# Design review: an antibody Fv against methylmalonyl-CoA epimerase

The starting design is an antibody Fv that sits against a helix of methylmalonyl-CoA epimerase and the loop just beyond it. Its heavy chain (HC) covers most of the helix, while its light chain (LC) meets the helix's far end and the loop.

Target sequence: MIKRINHVAIAVSNLDDAASTWEALLGLQMSGREHVASNKVEVGFIPVGESRIELVQPAAPDSPVAKFIEKRGPGIQHLCFEVDDIEAELARLKAAGVRLINEQPVAGAHGYRIAFVHPASTGGVLVELSQPPDPR

Starting design: VH: EVQLVQSGAEVKKPGESLKISCKGSGYTSNVPIIGWVRQMPGKGLEWMGIILIADGATRYSPSFQGQVTISADKSITTAYLQWSSLKASDTAMYYCARILLYGRDAGLHWGQGTLVTVSS VL: DIVMTQTPLSSPVTLGQPASISCRSSQSLLRSSGKNRLYWLQQRPGQPPRLLIYEASKRYSGVPDRFSGSGAGTDFTLKISRVEAEDVGVYYCMQAIQQPYTFGGGTKVEIK

Modelled complex:
Amino acid sequence: MIKRINHVAIAVSNLDDAASTWEALLGLQMSGREHVASNKVEVGFIPVGESRIELVQPAAPDSPVAKFIEKRGPGIQHLCFEVDDIEAELARLKAAGVRLINEQPVAGAHGYRIAFVHPASTGGVLVELSQPPDPR
Amino acid sequence: EVQLVQSGAEVKKPGESLKISCKGSGYTSNVPIIGWVRQMPGKGLEWMGIILIADGATRYSPSFQGQVTISADKSITTAYLQWSSLKASDTAMYYCARILLYGRDAGLHWGQGTLVTVSS
Amino acid sequence: DIVMTQTPLSSPVTLGQPASISCRSSQSLLRSSGKNRLYWLQQRPGQPPRLLIYEASKRYSGVPDRFSGSGAGTDFTLKISRVEAEDVGVYYCMQAIQQPYTFGGGTKVEIK
């Protein structure tokens, strides 16, 4: 079951410039940042209630985010939903004929398990499903 | 190296209009925020307002709202400060400043100042 | 608006002696990251301001190590360990935690 919006990812050309803009206009502060080597990106985190904004800057020209910016400019790159059972959600979507980028969960940051839904099935929106690690 | 170069000193009469400029160069990234600061003769610094160069969005300090217009031309990385009708009390030094709130170069870079003298 | 209060207003100092400048804010300058949005600026006679310290305690590039910043939340200090002739001028604190950004009233450092 989808529980909530986990985050909205915004592709940006420069993380520090974008974070400065979001703070100057909206009063929203970046609380931290992280390099994600697997996607060749630098990510800035802006908490908003139970969800967050992720500002995502390419760290290399071959990053998927660099290609997104080249083709479409900066903007919303994907939407992430938190789920309680990612295998069950993927099985349900697969049975419904939904195009999946990941048919099985893969490792995400911080013990999360994730999968992407292809935008062709969602009207052009890249969707991430994420399941938090079990409570310790 | 970041440089902010302001337009030259102005001598004006009350009621005249004026537009002064601040041109940025030497950025390693876009300059998202330029602010204008007033320093009245013998006084301290007062923040007038800011502009985000990329989209022209502005935020004015309350005492300057409606008193001046802040604008930008992003194609030449230039911010402007404009009066439609100058008053003698507008006599001051005006600085532009680039603010970067995040990153290793986080800080405040200043233009050289533009002296505006308004007298009969 | 956040009020920034500087003391003293004037600090006459003998060459080679220390100077200490206090800045207090009416609200906390602490960011969600745990860092403070407090700047120290120097304005030499006839010159624009220049940045000395950012994040309350970090020296900007090229600033001599005789300048140091300390403090957190609402109470901040700038120290000059050994005042030199080139340090004459007015020192300002500035907050950038919320709009409008605001300055302290300034502290004049001069050689007596």
């Amino acid at each position: 079951m989808i529980k909530r919006i986990n985050h909205v990812a915004i592709a940006v050309s420069n993380l520090d410039d974008a974070a400065s803009t979001w703070e100057a206009l909206l009063g929203l502060q970046m609380s931290g940042r992280e390099h994600v080597a697997s996607n060749k990106v630098e990510v800035g985190f802006i908490p908003v209630g139970e969800s967050r904004i992720e500002l995502v800057q390419p760290a290399a020209p071959d990053s998927p985010v660099a290609k997104f910016i080249e083709k479409r400019g900066p903007g919303i790159q994907h939407l992430c939903f938190e789920v309680d059972d990612i295998e069950a959600e993927l099985a349900r979507l697969k049975a419904a004929g939904v195009r999946l980028i990941n048919e099985q969960p893969v490792a995400g940051a911080h013990g999360y398990r994730i999968a992407f839904v292809h935008p062709a099935s969602t009207g052009g929106v890249l969707v991430e499903l994420s399941q938090p690690p079990d409570p310790r | 190296e970041v440089q902010l170069v302001q337009s030259g000193a102005e001598v004006k009469k009350p009621g005249e209009s004026l537009k002064i400029s601040c041109k940025g160069s030497g950025y390693t990234s876009n300059v998202p925020i330029i602010g204008w600061v007033r320093q009245m003769p013998g006084k301290g610094l007062e923040w007038m307002g800011i502009i985000l160069i990329a989209d022209g969005a502005t935020r004015y300090s309350p005492s300057f709202q409606g008193q001046v217009t802040i604008s930008a031309d992003k194609s030449i990385t230039t911010a402007y400060l404009q009066w439609s009708s100058l008053k003698a009390s507008d006599t001051a030094m005006y600085y532009c400043a680039r603010i970067l709130l995040y990153g290793r170069d986080a800080g405040l870079h200043w233009g050289q100042g533009t002296l505006v003298t308004v007298s009969s | 608006d956040i009020v920034m209060t500087q003391t003293p207003l004037s600090s006459p100092v003998t060459l080679g002696q220390p100077a200490s400048i206090s800045c207090r804010s009416s609200q906390s300058l602490l960011r969600s990251s745990g860092k403070n949005r407090l700047y120290w600026l120097q304005q030499r006679p006839g010159q624009p301001p220049r940045l000395l310290i950012y994040e309350a305690s970090k020296r900007y590039s090229g600033v001599p190590d005789r300048f140091s910043g300390s403090g957190a939340g609402t109470d901040f200090t700038l120290k000059i360990s050994r005042v030199e002739a080139e340090d004459v001028g007015v020192y300002y604190c500035m907050q950038a935690i919320q709009q409008p950004y605001t300055f302290g009233g300034g502290t004049k450092v001069e050689i007596k």

Numbering runs sequentially along each chain rather than following an antibody scheme. Binder residues carry an HC or LC prefix, and unprefixed residues belong to the target. All structures and effects on binding here come from computation, not from measurement.

CDR-H3 occupies the center of the site. HC Y102 lies against D16, A19, S20, E23 and M30, and hydrogen bonds to E23 and the backbone of M30. Its neighbor HC L101 rests on S20 and E23 and makes a backbone hydrogen bond to S20. Along the helix, HC S29 hydrogen bonds to D17, HC I33 touches S20, HC L52 covers T21 and L25, and HC R59 hydrogen bonds to the backbone of A24. LC R37 forms a salt bridge with E23, and the backbone of LC S32 hydrogen bonds to Q29.

## 1. HC N30H

The first candidate makes the edit HC N30H in CDR-H1, and computed binding is about unchanged. Asparagine only grazes D17, and histidine does the same. Elsewhere, HC R59 trades its hydrogen bond to the A24 backbone for contact with L25. The edited side chain seems too peripheral to matter much, and the starting design remains the running best.

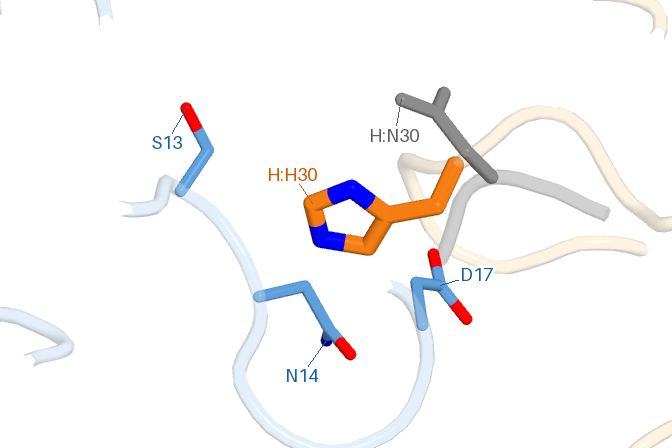
HC N30H beside S13, N14 and D17, with the old side chain in gray, the new one in orange and target residues in blue. Each close-up shows one of several predicted models, with close polar atoms joined by dashes; some don't hold up in repeat predictions, and the text doesn't count them.

## 2. LC S32I

With LC S32I in CDR-L1, the design ranks better. Serine offers only a backbone hydrogen bond to Q29. Isoleucine keeps that bond and also settles against Q29 and the strand residues S31 and P47. The larger, nonpolar side chain probably buries surface that serine leaves open, enough to outweigh the loss of the hydrogen bond between HC R59 and A24. This candidate becomes the running best.

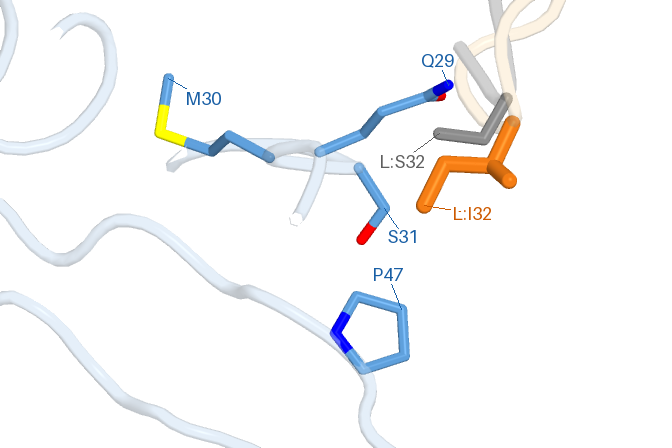
LC S32I with target residues Q29, M30, S31 and P47.

## 3. LC S33L

Computed binding goes down with LC S33L, one position further along CDR-L1. Serine already rests on S31, and leucine reaches no additional partner. It may simply add hydrophobic bulk with nowhere to bury it. The edit is dropped.

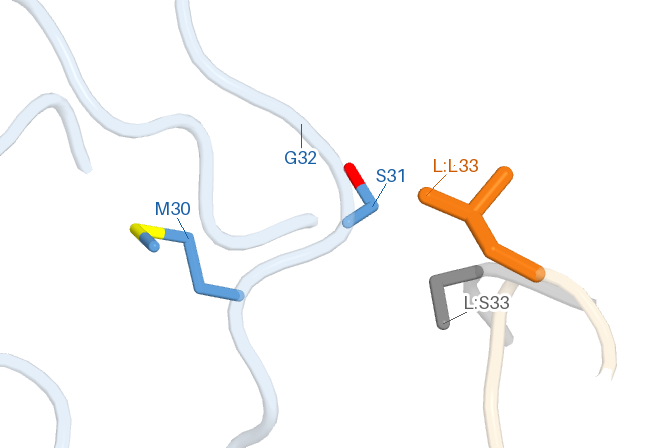
LC S33L next to target residues M30, S31 and G32.

## 4. HC I33L and HC L101R

Pairing HC I33L in CDR-H1 with HC L101R in CDR-H3 is predicted to be very harmful. In the running best, HC I33 touches S20 and HC L101 lies on S20 and E23. The candidate cannot be placed reliably on the target, so there are no new contacts to read. A long, charged arginine could be hard to fit where leucine meets the helix, but this comparison does not separate the edits. Neither is kept from this candidate.

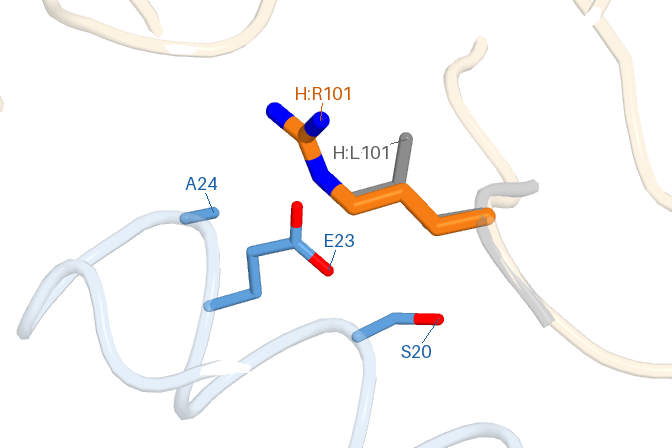
The HC L101R edit, shown with target residues S20, E23 and A24.

## 5. HC N30Y and HC Y102K

A candidate carrying HC N30Y in CDR-H1 and HC Y102K in CDR-H3 ranks far worse. Beforehand, HC N30 hydrogen bonds to D17 through its backbone, and HC Y102 spans the surface from D16 to M30. Afterward, no dependable bound arrangement emerges. Losing the central aromatic ring is a plausible cause, although the added bulk at HC position 30 may contribute. Both edits are set aside.

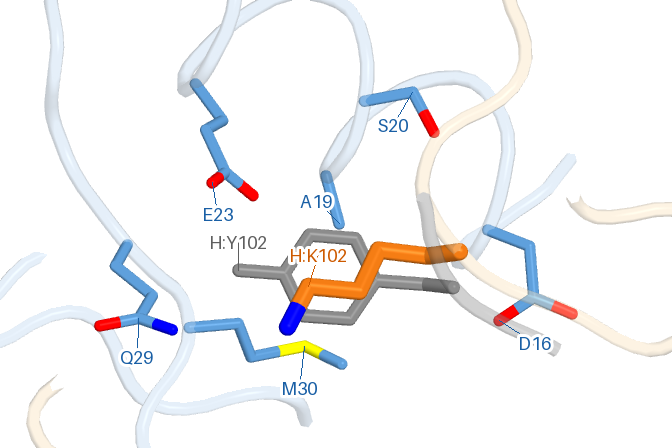
The HC Y102K edit among target residues D16, A19, S20, E23, Q29 and M30.

## 6. HC Y102R

On its own, HC Y102R sends computed binding sharply down. The edit removes the ring that lies over the helix and M30, along with a hydroxyl suited to bonding with E23 and the M30 backbone. The resulting complex is too uncertain to show where arginine goes. Although D16 and E23 are acidic, a positive charge apparently cannot substitute for tyrosine's shape and bonding geometry. The running best keeps its tyrosine.

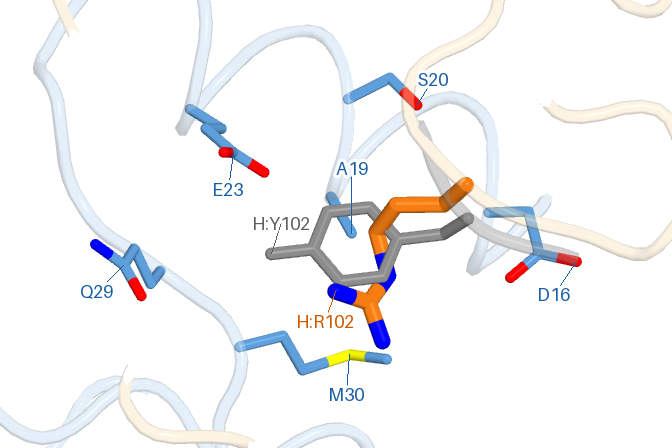
HC Y102R and target residues D16, A19, S20, E23, Q29 and M30.

## 7. HC I33L and HC L52H

Together, HC I33L in CDR-H1 and HC L52H in CDR-H2 are predicted to be helpful. HC L33 keeps isoleucine's contact with S20 and extends to T21, perhaps because leucine branches further from the backbone. HC H52 covers T21 and L25 just as leucine does, and its partly polar ring may suit that mixed surface. Neither edit can take the credit alone, and both enter the running best.

Since HC I33L is accommodated here, HC L101R becomes the likelier source of the drop in candidate 4.

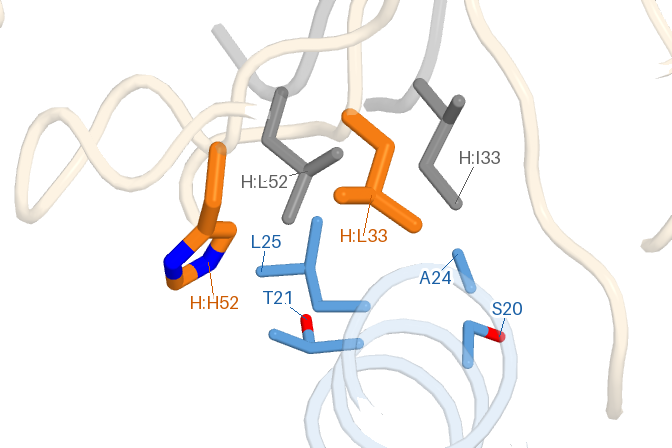
HC I33L and HC L52H alongside target residues S20, T21, A24 and L25.

## 8. HC N30T

HC N30T is predicted to be harmless, ranking about level with the running best. Threonine, like asparagine and histidine, makes only glancing contact with D17. This edge of CDR-H1 appears indifferent among these polar side chains, and the edit is not carried forward.

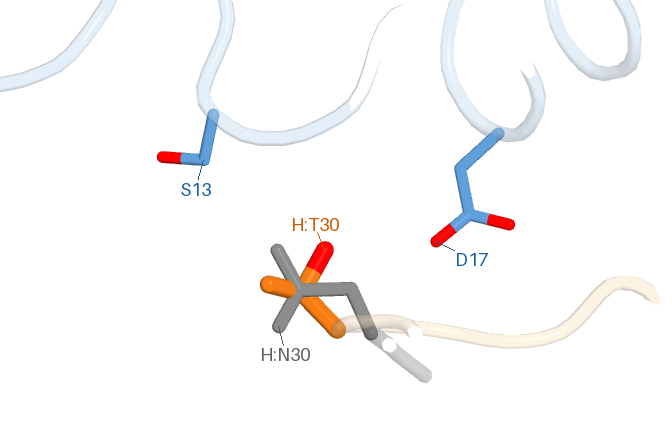
HC N30T near target residues S13 and D17.

## 9. LC I32S

Restoring the original serine with LC I32S lowers computed binding. Isoleucine's packing against Q29, S31 and P47 disappears, as does the backbone hydrogen bond, leaving serine just brushing Q29.

Polar contacts shift elsewhere. HC R98 gains a salt bridge with D17, LC Q99 bonds to the A24 backbone, HC R59 moves its hydrogen bond from the L25 backbone to that of A24, and HC Y102 loses a backbone bond to S20. The gains evidently do not compensate, which supports the reading of candidate 2. LC I32 stays.

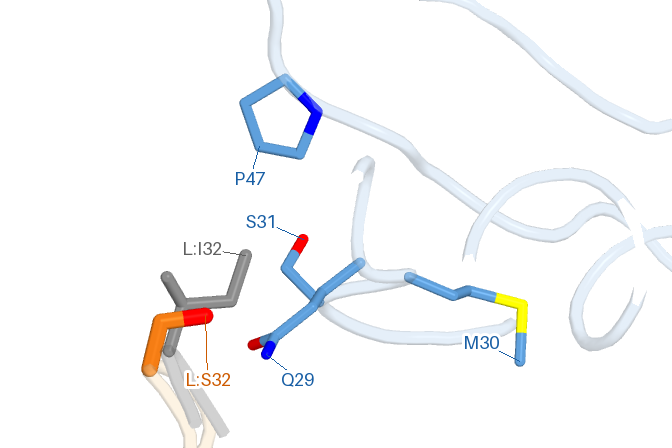
LC I32S shown against target residues Q29, M30, S31 and P47.

## 10. LC S33D

Computed binding goes up with LC S33D. In the running best, this serine only skims S31, whereas aspartate sits against it. LC I32 also picks up M30 and LC Q99 hydrogen bonds to the A24 backbone, while LC R31 eases away from Q29.

Considered alongside the leucine of candidate 3, this suggests that a short, polar side chain suits the position. Aspartate forms no salt bridge with the target, so the role of its charge is unclear. The candidate becomes the running best.

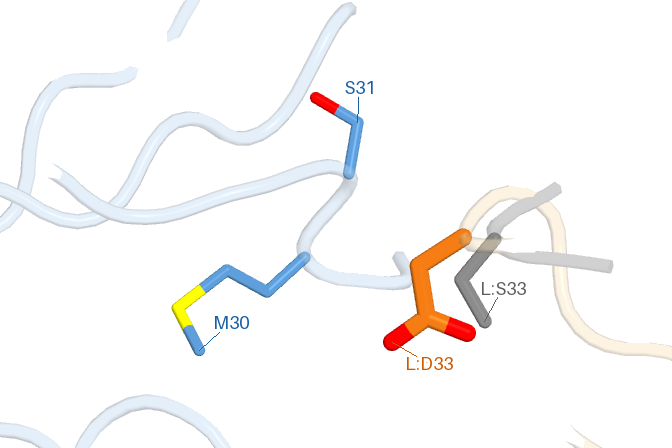
LC S33D beside target residues M30 and S31.

## 11. HC L101S

The CDR-H3 edit HC L101S ranks far worse. Serine preserves both the backbone hydrogen bond and the packing at S20, but it lacks leucine's contact with E23. LC Q99 also loses its bond to A24, while LC R31 returns to Q29. Because the backbone bond survives, the penalty probably reflects the missing nonpolar bulk over the helix. Leucine is retained.

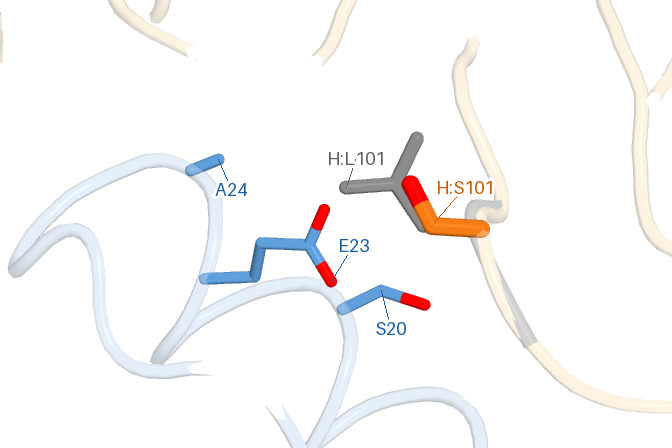
HC L101S with target residues S20, E23 and A24.

## 12. LC A96H and LC Y101W

The CDR-L3 edits LC A96H and LC Y101W are predicted to be harmful as a pair. Histidine stays at the fringe of E23, as alanine does. Tryptophan presses on A24, which tyrosine hardly reaches, but HC L33 loses its own contact with A24 and LC I32 loses M30. The extra bulk may displace existing packing, though the effect cannot be assigned to either edit. Neither is adopted.

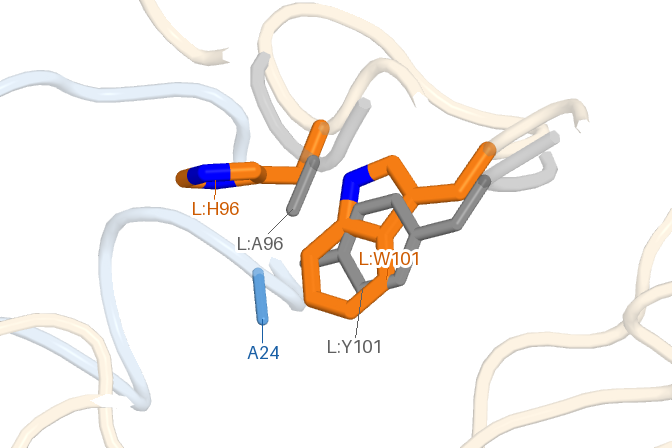
LC Y101W and LC A96H, drawn with target residue A24.

## 13. HC Y102T

With HC Y102T, the design ranks worse. Threonine holds on to D16 alone, giving up tyrosine's contacts with A19, S20, E23 and M30, hydrogen bonds included. LC R31 takes up some of these partners, forming a salt bridge with E23, bonding to the M30 backbone and resting on Q29. Meanwhile LC I32 loses M30, LC D33 loses S31 and LC Q99 loses A24.

A small side chain may be easier to accommodate here than arginine, but it seems unable to link the helix to the loop as tyrosine does. The running best is unchanged.

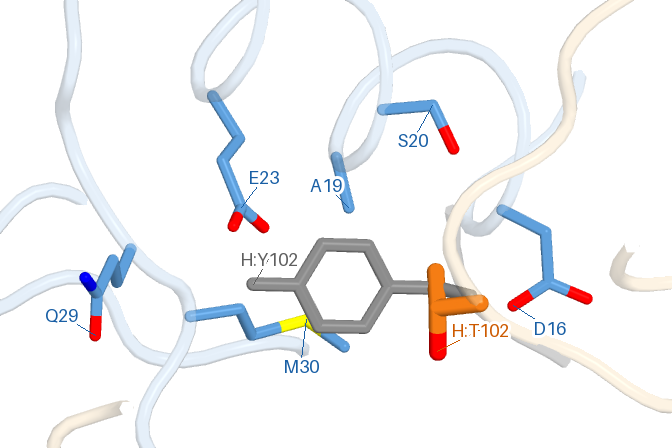
HC Y102T amid target residues D16, A19, S20, E23, Q29 and M30.

## 14. HC G103A

Adding a methyl group to CDR-H3 through HC G103A brings computed binding down. Both residues have only marginal contact with D16, so the contacts do not explain the result. Glycine may permit a backbone shape that helps position HC Y102 next door. It stays in place.

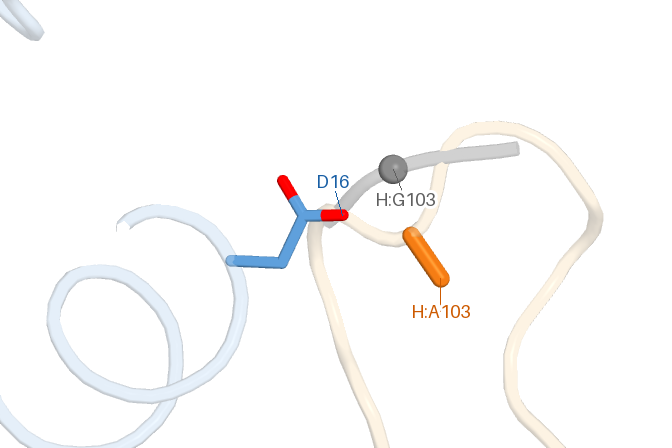
HC G103A near target residue D16.

## 15. LC R31Y

LC R31Y, in CDR-L1, is predicted to be strongly harmful. The arginine merely brushes Q29 in the running best, yet the tyrosine variant has no trustworthy placement on the target. So faint a contact cannot account for so large a drop. Arginine does reach E23 in candidate 13, so its positive charge near that acid may matter. The edit is discarded.

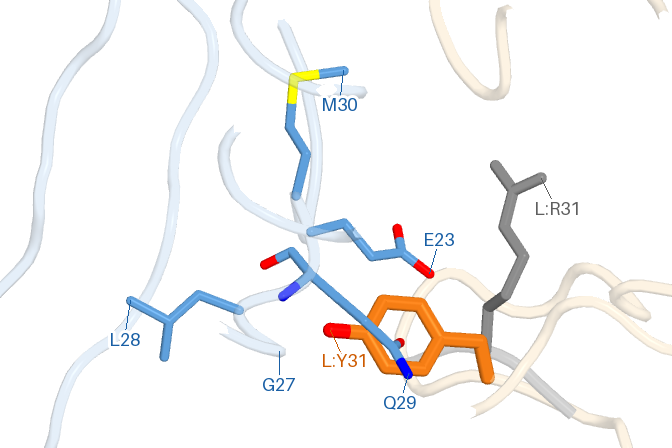
LC R31Y, overlaid on the earlier design's pose, with target residues E23, G27, L28, Q29 and M30.

## 16. LC R37K and LC I97S

Computed binding falls steeply when LC R37K in CDR-L1 is combined with LC I97S in CDR-L3. Arginine's salt bridge with E23 is lost, and lysine finds no stable partner on the target. LC I97 lightly touches E23 and Q29, while serine grazes only Q29.

Elsewhere, LC R31 pairs with E23, HC H52 hydrogen bonds to T21 and HC A57 meets L25. However, packing is lost between HC L33 and A24, HC L100 and D16, and HC Y102 and E23. Lysine keeps the charge but lacks arginine's reach and its flat hydrogen-bonding group, which could explain the drop, although LC I97S may share responsibility. Both edits are left out.

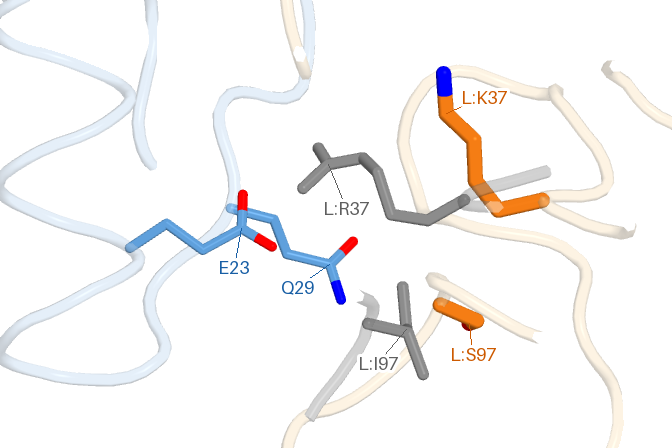
LC I97S and LC R37K with target residues E23 and Q29.

## 17. LC R31L

The candidate with LC R31L ranks far worse. Arginine's light touch on Q29 gives way to a complex too uncertain to interpret. Aliphatic and aromatic replacements thus fare alike, suggesting a need for arginine's charge or for some role it has in shaping CDR-L1. The contacts do not settle which, and LC R31 is kept.

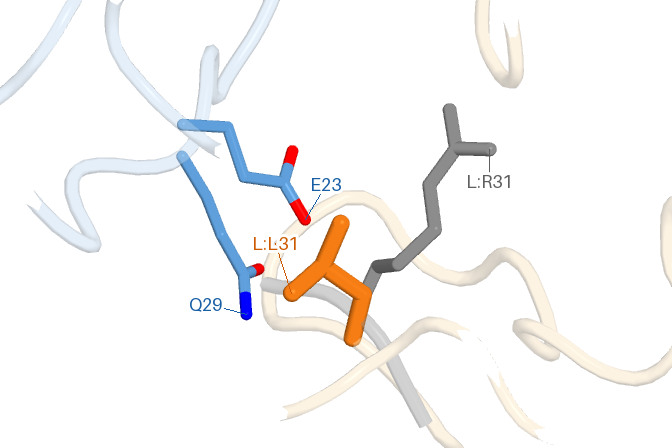
LC R31L, superimposed on the earlier design's pose, with target residues E23 and Q29.

## The best design

Candidate 10 is the best overall, carrying HC I33L, HC L52H, LC S32I and LC S33D. It ranks far better than the start, and its interface is predicted with moderate confidence.

Final design: VH: EVQLVQSGAEVKKPGESLKISCKGSGYTSNVPLIGWVRQMPGKGLEWMGIIHIADGATRYSPSFQGQVTISADKSITTAYLQWSSLKASDTAMYYCARILLYGRDAGLHWGQGTLVTVSS VL: DIVMTQTPLSSPVTLGQPASISCRSSQSLLRIDGKNRLYWLQQRPGQPPRLLIYEASKRYSGVPDRFSGSGAGTDFTLKISRVEAEDVGVYYCMQAIQQPYTFGGGTKVEIK

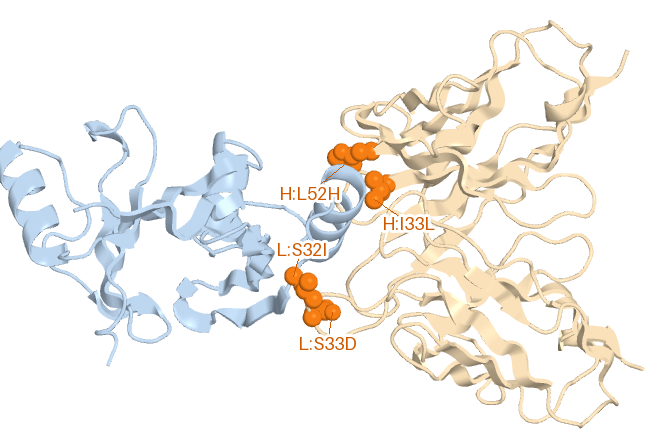
The whole final complex, with the target in pale blue, the binder in pale orange and side chains that differ from the start as orange spheres.

## What this target wants from a binder

The predictions favor a core built around S20 and E23. Tyrosine at HC 102 links the helix to M30, leucine at HC 101 supplies nonpolar cover, and arginine at LC 37 pairs with E23, though the evidence for that arginine comes from a combined edit. Glycine at HC 103 and arginine at LC 31 are also preferred, despite having little direct contact.

Beside the core, the predictions favor a branched hydrophobic residue, isoleucine, at LC 32 against Q29, M30, S31 and P47, with a short, polar aspartate at LC 33. Leucine at HC 33 and histidine at HC 52 are favored as a pair over S20, T21, A24 and L25. The modelled interface also includes HC R98 and HC L100 at the D16 and D17 end of the helix, and HC R59 and LC Q99 at the other, though no edit tests them. HC 30 accepts histidine or threonine without predicted gain.

The computed rankings argue against shrinking HC 101 or HC 102, placing a positive charge at HC 102 and probably HC 101, or exchanging LC R31 for a hydrophobic or aromatic residue. They also disfavor serine at LC 32, leucine at LC 33, and enlarging LC 96 and LC 101 together.